The starting design is a nanobody that sits on its target, a DUF2849 domain-containing protein from Chelatococcaceae, mainly through CDR3, while CDR2 and part of the framework lie along the target's C-terminal tail. All the structures and outcomes here come from computation, and none has been measured in the lab.

The target: MKRAAKGLSLQVVTANALVTGSVVFLTASGTWSRDIAHAQVAEDAATAEASLVCANRDVERDVVVEPYLIDVRREGAAVRPVLMRERIRAQGGPTIRENRTLVHAST

The starting nanobody: EVQLVESGGGLVQPGGSLRLSCAASGRTDSIYSMAWFRQAPGQEREFVAGINWRTGITLYADSVRGRFTNSRDNSKNTLYLQMNSLRAEDTAVYYCAADTRRRVYPSTRPRLYDYWGQGTLVTVSS

The two are predicted to dock like this:
């Protein structure tokens, strides 16, 4: 069953902190928090894309690894990922420690 | 649900070439990136090459850069890996993987890929 949000797509950027490997979420101030309640919630595609671009700058600065967008819902003041795997991850899921493979981007 | 089927593996001499194919079927509209990984006996799976399915941004492991080329055919939902100048150390089972997470660069980490094929064996030997 395809369950697109009913014309409204709420998204946050998540990644893993480079030093600790912890699951983190991009905040509105451009910092990273382990608490998804602090995440900037993008309410349209343009804002979500801009947030992902900002997150990739932090990859280049060795702050985080593997940033990506996830779908969320608001539940009162809480922010809850739509997918179960992302809800589990937001509760302190597995760290990512194998990010040292050297690669070259090509377009 | 996405299904991936690799083909094109075989036996080849050092310096030779092979082209691997990975046909994707099912919910292919959910794919954001695809990648090739390989695994030699007794080794961990290692990243070979990955591609952002929407933008075409491609990453290569340093060990294959300049020798391997990732490409795609959107009309056939098929990922290709052209492997040139093959060496004995390229001998491995090659796996195709698909990631449904929206990211700019394909991940180099196997555990971040949602779907996997069964693999195709490449043997480089005299």
């Amino acid at each position: 069953m395809k369950r697109a949000a009913k014309g409204l797509s709420l998204q946050v950027v998540t990644a893993n902190a480079l030093v600790t490997g912890s699951v983190v979420f991009l905040t509105a101030s451009g910092t990273w928090s382990r608490d998804i309640a602090h995440a900037q919630v993008a309410e349209d595609a343009a804002t979500a894309e801009a947030s992902l671009v900002c997150a990739n700058r932090d990859v280049e600065r060795d702050v985080v690894v593997e940033p990506y967008l996830i779908d969320v819902r608001r539940e009162g003041a809480a922010v809850r990922p739509v997918l179960m795997r992302e809800r589990i991850r937001a509760q302190g899921g597995p760290t990512i420690r194998e990010n040292r493979t050297l690669v070259h981007a090509s377009t | 649900e996405v299904q991936l089927v690799e083909s094109g593996g075989g036996l080849v001499q050092p310096g030779g070439s092979l082209r691997l194919s990975c046909a994707a079927s099912g919910r292919t509209d959910s794919i954001y990136s695809m990648a090739w990984f390989r695994q030699a006996p007794g080794q961990e799976r290692e990243f070979v090459a990955g591609i952002n399915w929407r933008t075409g941004i491609t990453l290569y492991a340093d060990s294959v850069r300049g020798r391997f080329t990732n490409s795609r055919d959107n009309s056939k939902n098929t990922l290709y890996l052209q492997m040139n100048s093959l060496r004995a150390e390229d001998t491995a089972v090659y796996y195709c993987a698909a990631d449904t997470r929206r990211r700019v660069y394909p991940s180099t980490r196997p555990r971040l890929y949602d779907y996997w094929g069964q693999g195709t064996l490449v043997t480089v030997s005299s």

Numbering runs sequentially along each chain, with no antibody scheme. Each design is compared with the baseline, the best design so far.

## Tyrosine at 101, leucine at 103

The binder's Arg101 lies against the target's Tyr68 and Arg85 and forms a salt bridge with Glu86, while its Arg103 pairs with Glu66 and rests on Tyr68. Would you expect Arg101Tyr/Arg103Leu to push affinity up or down? Down, the prediction says, and the binder can no longer be placed reliably. Losing both salt bridges is a plausible cause, though the changes can't be separated.

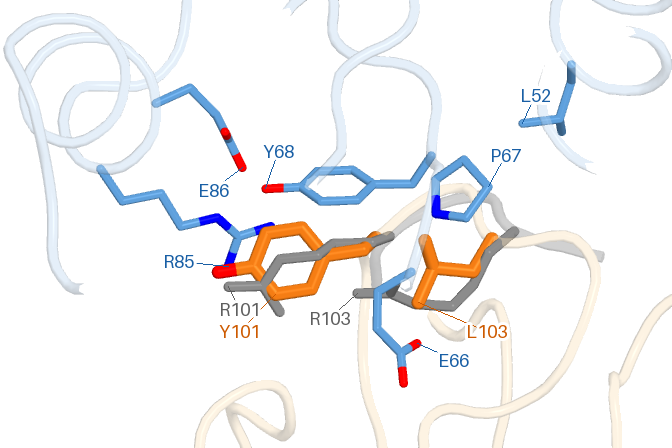
Arg101Tyr/Arg103Leu laid onto the earlier pose near Glu66, Tyr68, Arg85 and Glu86, with old side chains gray, new ones orange and target residues blue. In every panel, a dashed line is a polar contact in that particular model; the description keeps to bonds found in a majority of the models.

## Aspartate at 104

The binder's Val104 nestles against Leu52 and Asn56 on a target helix. Does the Val104Asp variant still hold on as well? No, it is predicted to hold less well, and its pose is uncertain. A charged carboxylate probably makes a poor neighbor for the greasy Leu52.

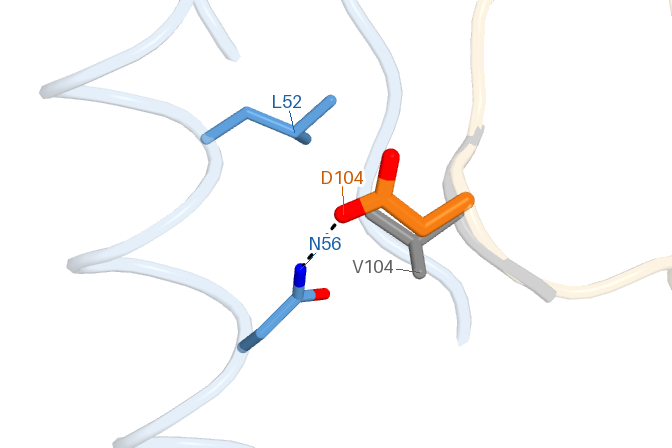
Val104Asp beside the target's Leu52 and Asn56.

## Lysine at 101

If we make Arg101Lys, keeping a positive charge by the target's Tyr68, Arg85 and Glu86, do we lose affinity? Yes, predicted affinity falls, with no dependable pose. Charge alone seems insufficient, perhaps because lysine lacks arginine's flat, stackable guanidinium group.

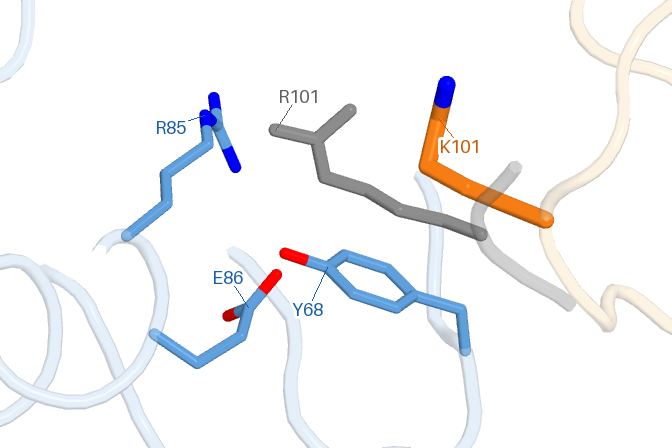
Arg101Lys with the target's Tyr68, Arg85 and Glu86.

## Tyrosine at 102, asparagine at 105

The binder's Arg102 lies on the target's Leu69, their backbones hydrogen bonded, and its Tyr105 only grazes the target's Asn56 and Ala105. Which way does Arg102Tyr/Tyr105Asn move affinity? Down, by the calculation. No trustworthy pose emerges, and either change could be responsible.

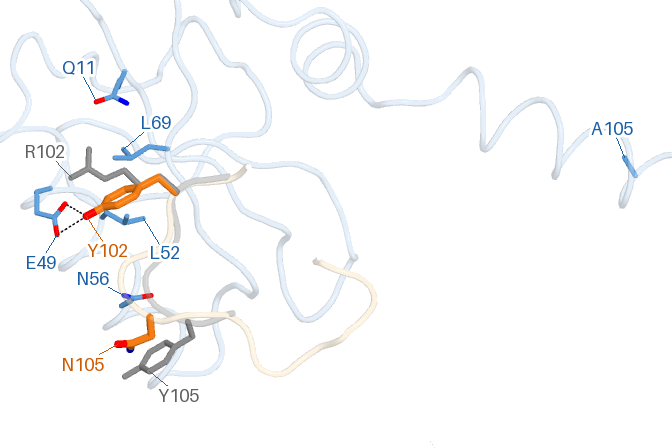
Arg102Tyr/Tyr105Asn near the target's Asn56, Leu69 and Ala105.

## Proline at 104, isoleucine at 108

The binder's Val104 contacts the target's Leu52 and Asn56, while Thr108 just brushes Glu66 and the tail. Does Val104Pro/Thr108Ile keep its grip? No, the modelled grip is weaker and the placement unclear. Proline might distort the loop, but this pair can't establish that.

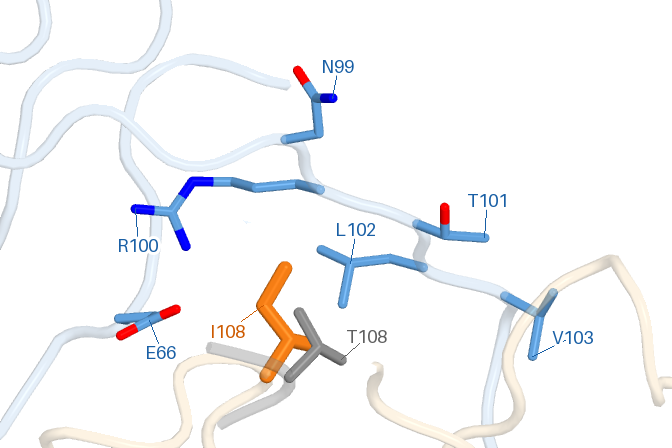
Thr108Ile near the target's Glu66, Thr101, Leu102 and Val103.

## Lysine at 107

The binder's Ser107 hydrogen bonds to the target's Glu66. Does Ser107Lys cost us affinity? Yes, it is predicted to, and the binder finds no convincing position. Lysine could in principle pair with glutamate, but it may be too long for a spot that serine reaches neatly.

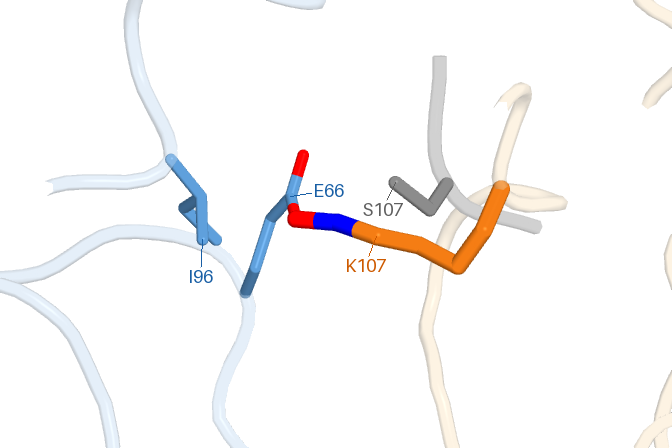
Ser107Lys with the target's Glu66 and Ile96.

## Asparagine at 114

The binder's Asp114 forms a salt bridge with the target's Arg85. What's your guess for Asp114Asn, up or down? Computed affinity goes down, leaving the pose in doubt. Asparagine has nearly the same shape, so the missing negative charge is the likely reason.

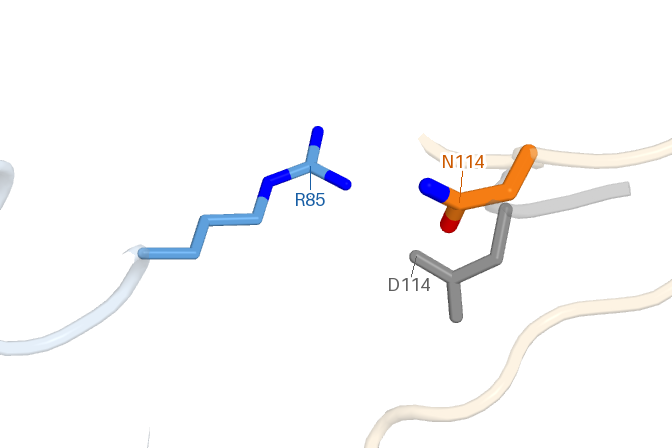
Asp114Asn beside the target's Arg85.

## Serine at 103, histidine at 109

The binder's Arg103 and Arg109 both form salt bridges with the target's Glu66, and they lean on Tyr68 and Ile96 respectively. Does Arg103Ser/Arg109His hold on as before? No, the predicted hold is poorer, with no settled pose. Together the changes strip Glu66 of its positive partners, which probably explains the loss.

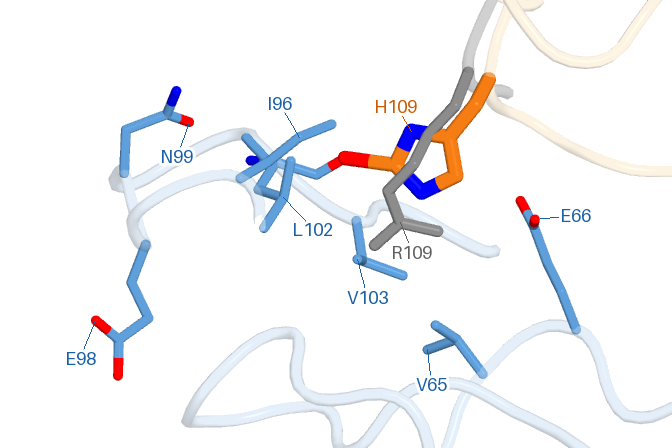
Arg109His near the target's Glu66, Ile96 and Glu98.

## Tyrosine at 111

The binder's Arg111 rests on the target's Ile96 and hydrogen bonds to the backbone of Thr95. If we make Arg111Tyr, do we lose affinity? No, predicted affinity rises, and this becomes the baseline.

The pose shifts, and the tyrosine only skims the target's Glu98. The binder's Phe47, Thr58 and Leu59 also lose contacts with the tail, so the contacts don't explain the gain.

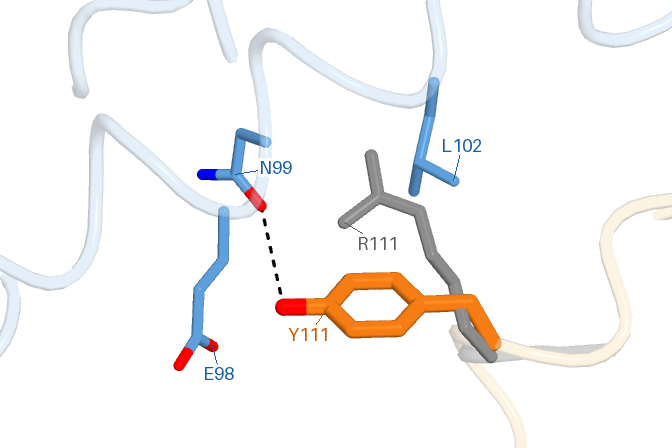
Arg111Tyr near the target's Glu98, Asn99 and Leu102, with the old binder laid onto the new pose.

## Arginine at 112

The binder's Leu112 sits against the target's Glu66. Do you think Leu112Arg sends affinity up or down? Down, in the model. In a shifted pose, the arginine pairs with Glu66 and hydrogen bonds to Asn16, and the binder gains some contacts elsewhere. But the new charge also lands near the target's Arg89, and that repulsion may outweigh the additions.

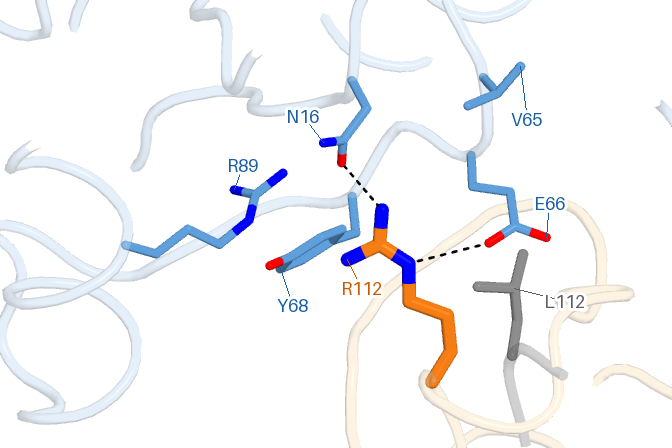
Leu112Arg among the target's Asn16, Glu66 and Arg89.

## Phenylalanine at 103

The binder's Arg103 grips both the backbone and side chain of the target's Glu66 and lies on Tyr68. Does Arg103Phe hold on just as well? No, it is predicted to hold far less well, and no reliable pose remains. A ring might stack on Tyr68, but it can offer Glu66 neither charge nor hydrogen bonds.

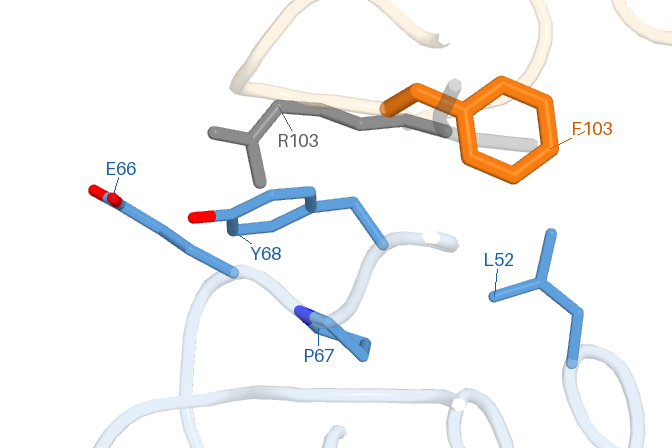
Arg103Phe with the target's Glu66, Pro67 and Tyr68.

## Lysine at 103, asparagine at 107

The binder's Arg103 and Ser107 both bond to the target's Glu66. Do we give up affinity with the conservative pair Arg103Lys/Ser107Asn? Yes, computed affinity drops sharply, and the binder's position is unresolved. Glu66 may need precise geometry from its partners, though neither change can be blamed alone.

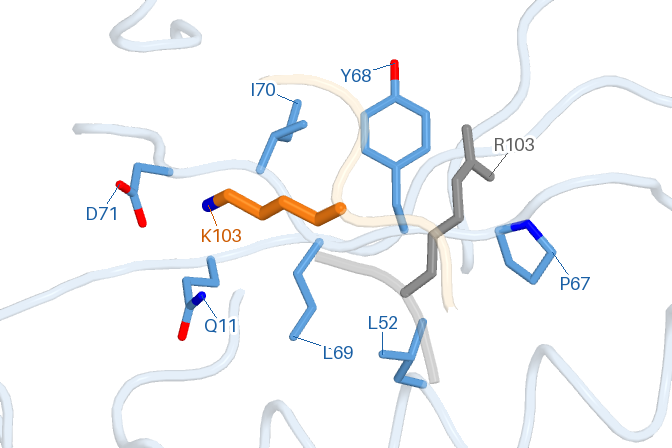
Arg103Lys laid onto the earlier pose near the target's Pro67, Tyr68 and Leu69.

## Isoleucine at 102

In the current baseline, the binder's Arg102 keeps its backbone bond to the target's Leu69 and forms a salt bridge with Asp71. Is Arg102Ile a step up or down? Neither, it seems: predicted affinity is about the same, so the baseline stays.

Isoleucine preserves the backbone bond and leans on Leu69. As the pose shifts, the binder's Val104 gains contact with Asn56, while its Thr100 and Arg103 lose hydrogen bonds. The added packing may roughly offset the lost polar contacts.

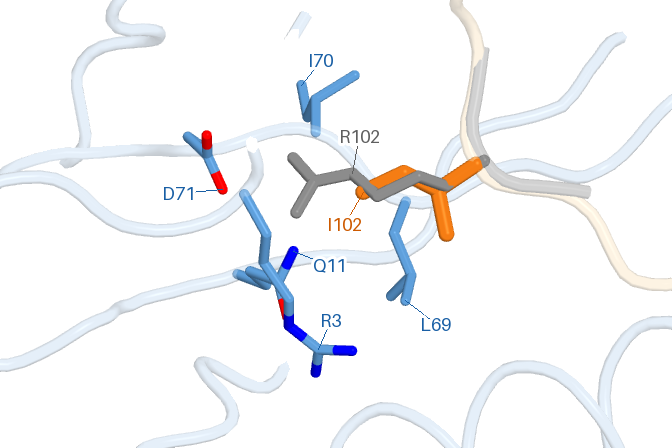
Arg102Ile beside the target's Leu69 and Asp71.

## Serine at 104

The baseline's Val104 rests on the target's Leu52. Does Val104Ser still hold on as well? Yes, about as well in the prediction, and we keep the baseline. Serine gives up Leu52 for a hydrogen bond to Asn56, apparently an even trade.

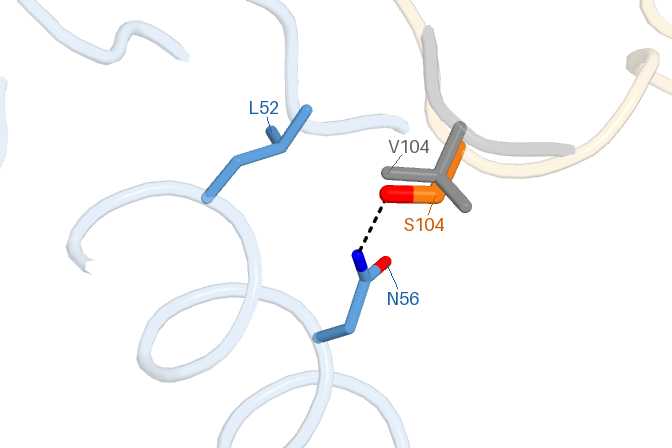
Val104Ser with the target's Leu52 and Asn56.

## Tyrosine at 102, arginine at 112

The binder's Arg102 bonds with the target's Leu69 and Asp71, and its Leu112 touches Glu66. If we make Arg102Tyr/Leu112Arg, does affinity suffer? Yes, the modelled loss is large, with no credible pose. Leu112Arg alone did less harm, which suggests that the bulky tyrosine adds to the trouble, at least in this pairing.

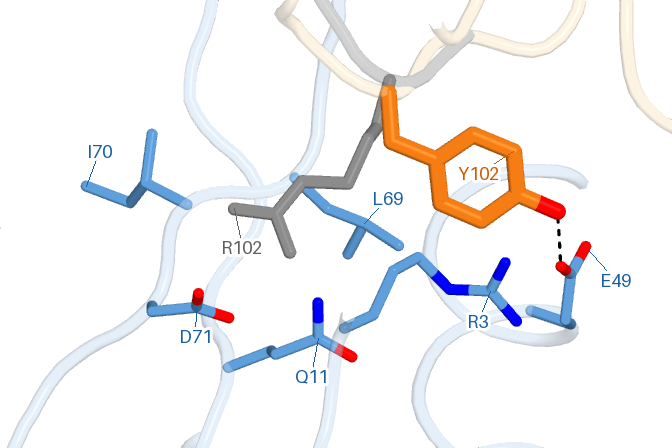
Arg102Tyr near the target's Gln11, Leu69 and Asp71.

## Asparagine at 105

The baseline's Tyr105 lies against the target's Asn56. Which direction would you pick for Tyr105Asn on its own? Down, and a long way, according to the prediction. The pose becomes uncertain, perhaps because asparagine is too short to replace the ring's contact.

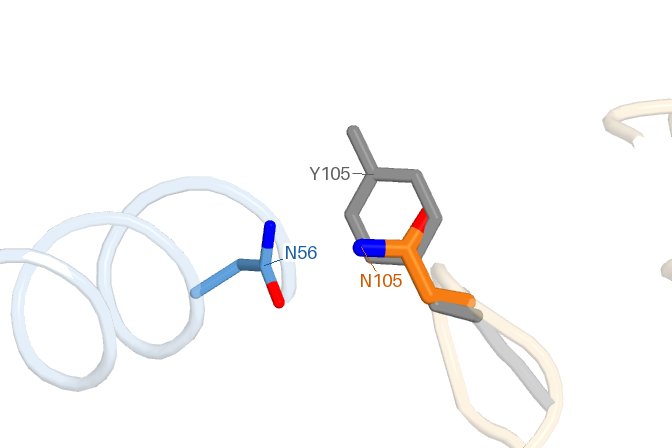
Tyr105Asn beside the target's Asn56.

## Leucine at 104

Does Val104Leu, which enlarges the binder side chain resting on the target's Leu52, keep the same hold? Yes, and the predicted hold is far better, so this is the new baseline. The pose shifts, and leucine reaches both Leu52 and Asn56. Its extra length probably covers more of the helix with nonpolar surface than valine or serine can.

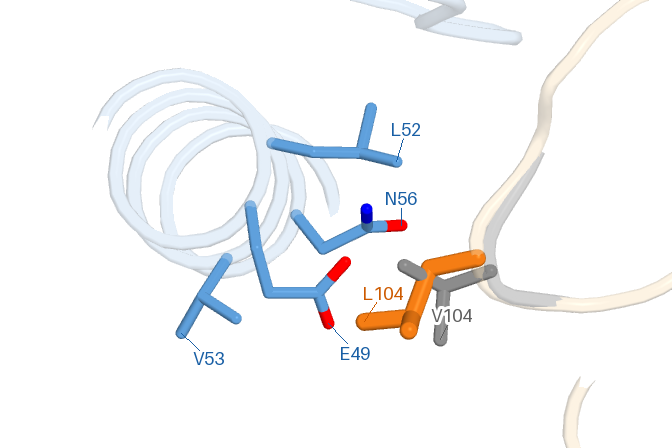
Val104Leu by the target's Leu52, Val53 and Asn56.

## Lysine at 105, isoleucine at 108

The binder's Tyr105 still lies on the target's Asn56, while Thr108 has no lasting contact. If we make Tyr105Lys/Thr108Ile, do we lose affinity? No, computed affinity improves, and both changes are carried forward.

Lysine forms a salt bridge with the target's Glu60 and rests on its Thr107, and isoleucine meets its Leu102. The binder's Tyr60 and Arg65 also gain hydrogen bonds to the target's Ser106. Both new side chains suit their neighbors, so neither can claim the credit alone.

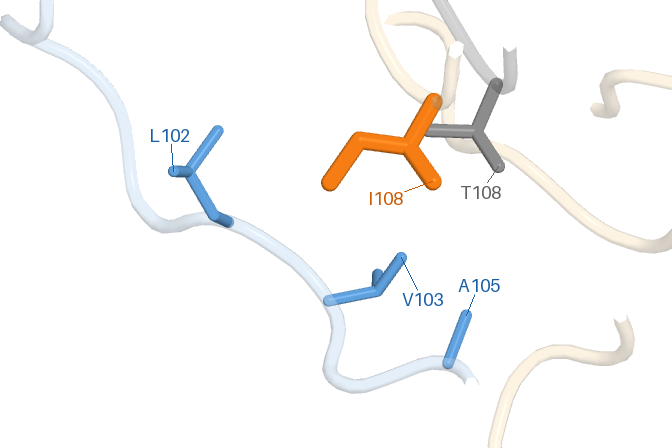
Thr108Ile near the target's Leu102, Val103 and Ala105.

## What this target wants

The best design overall carries Val104Leu/Tyr105Lys/Thr108Ile/Arg111Tyr. It is predicted to bind far better than the start, with a confidently modelled interface.

Its sequence: EVQLVESGGGLVQPGGSLRLSCAASGRTDSIYSMAWFRQAPGQEREFVAGINWRTGITLYADSVRGRFTNSRDNSKNTLYLQMNSLRAEDTAVYYCAADTRRRLKPSIRPYLYDYWGQGTLVTVSS

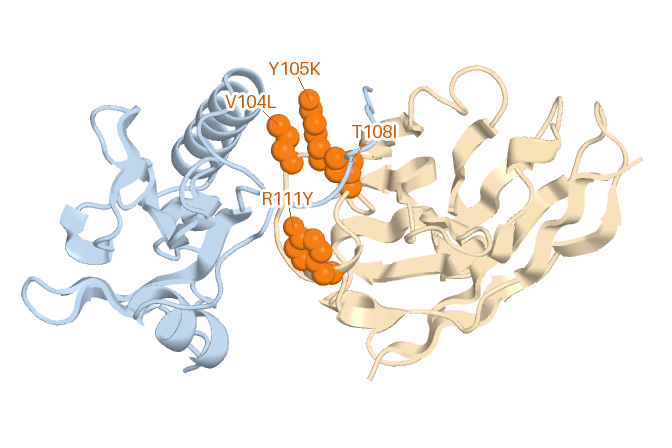
The final complex, with the target pale blue, the binder pale orange and the changed side chains as orange spheres.

The predictions favor keeping the binder's polar core. Arg103, Ser107 and Arg109 surround the target's Glu66, with Leu112 alongside, while Arg101 lies on Tyr68 and Asp114 pairs with Arg85. Position 102 bonds to Leu69 through its backbone and accepts arginine or isoleucine.

Around that core, they favor leucine at binder position 104, against the target's Leu52, Val53 and Asn56. They also favor the pairing of a long, positive Lys105 reaching Glu60 with a nonpolar Ile108 on Leu102. Tyrosine is preferred to arginine at 111, and in the final model it lies on the target's Ile96.

The predictions argue against aspartate at 104, asparagine at 105 or 114, phenylalanine at 103 and, less certainly, tyrosine at 102. Positive charge has to be well placed, too: lysine at 101 or 107 and arginine at 112 each lower the expected affinity.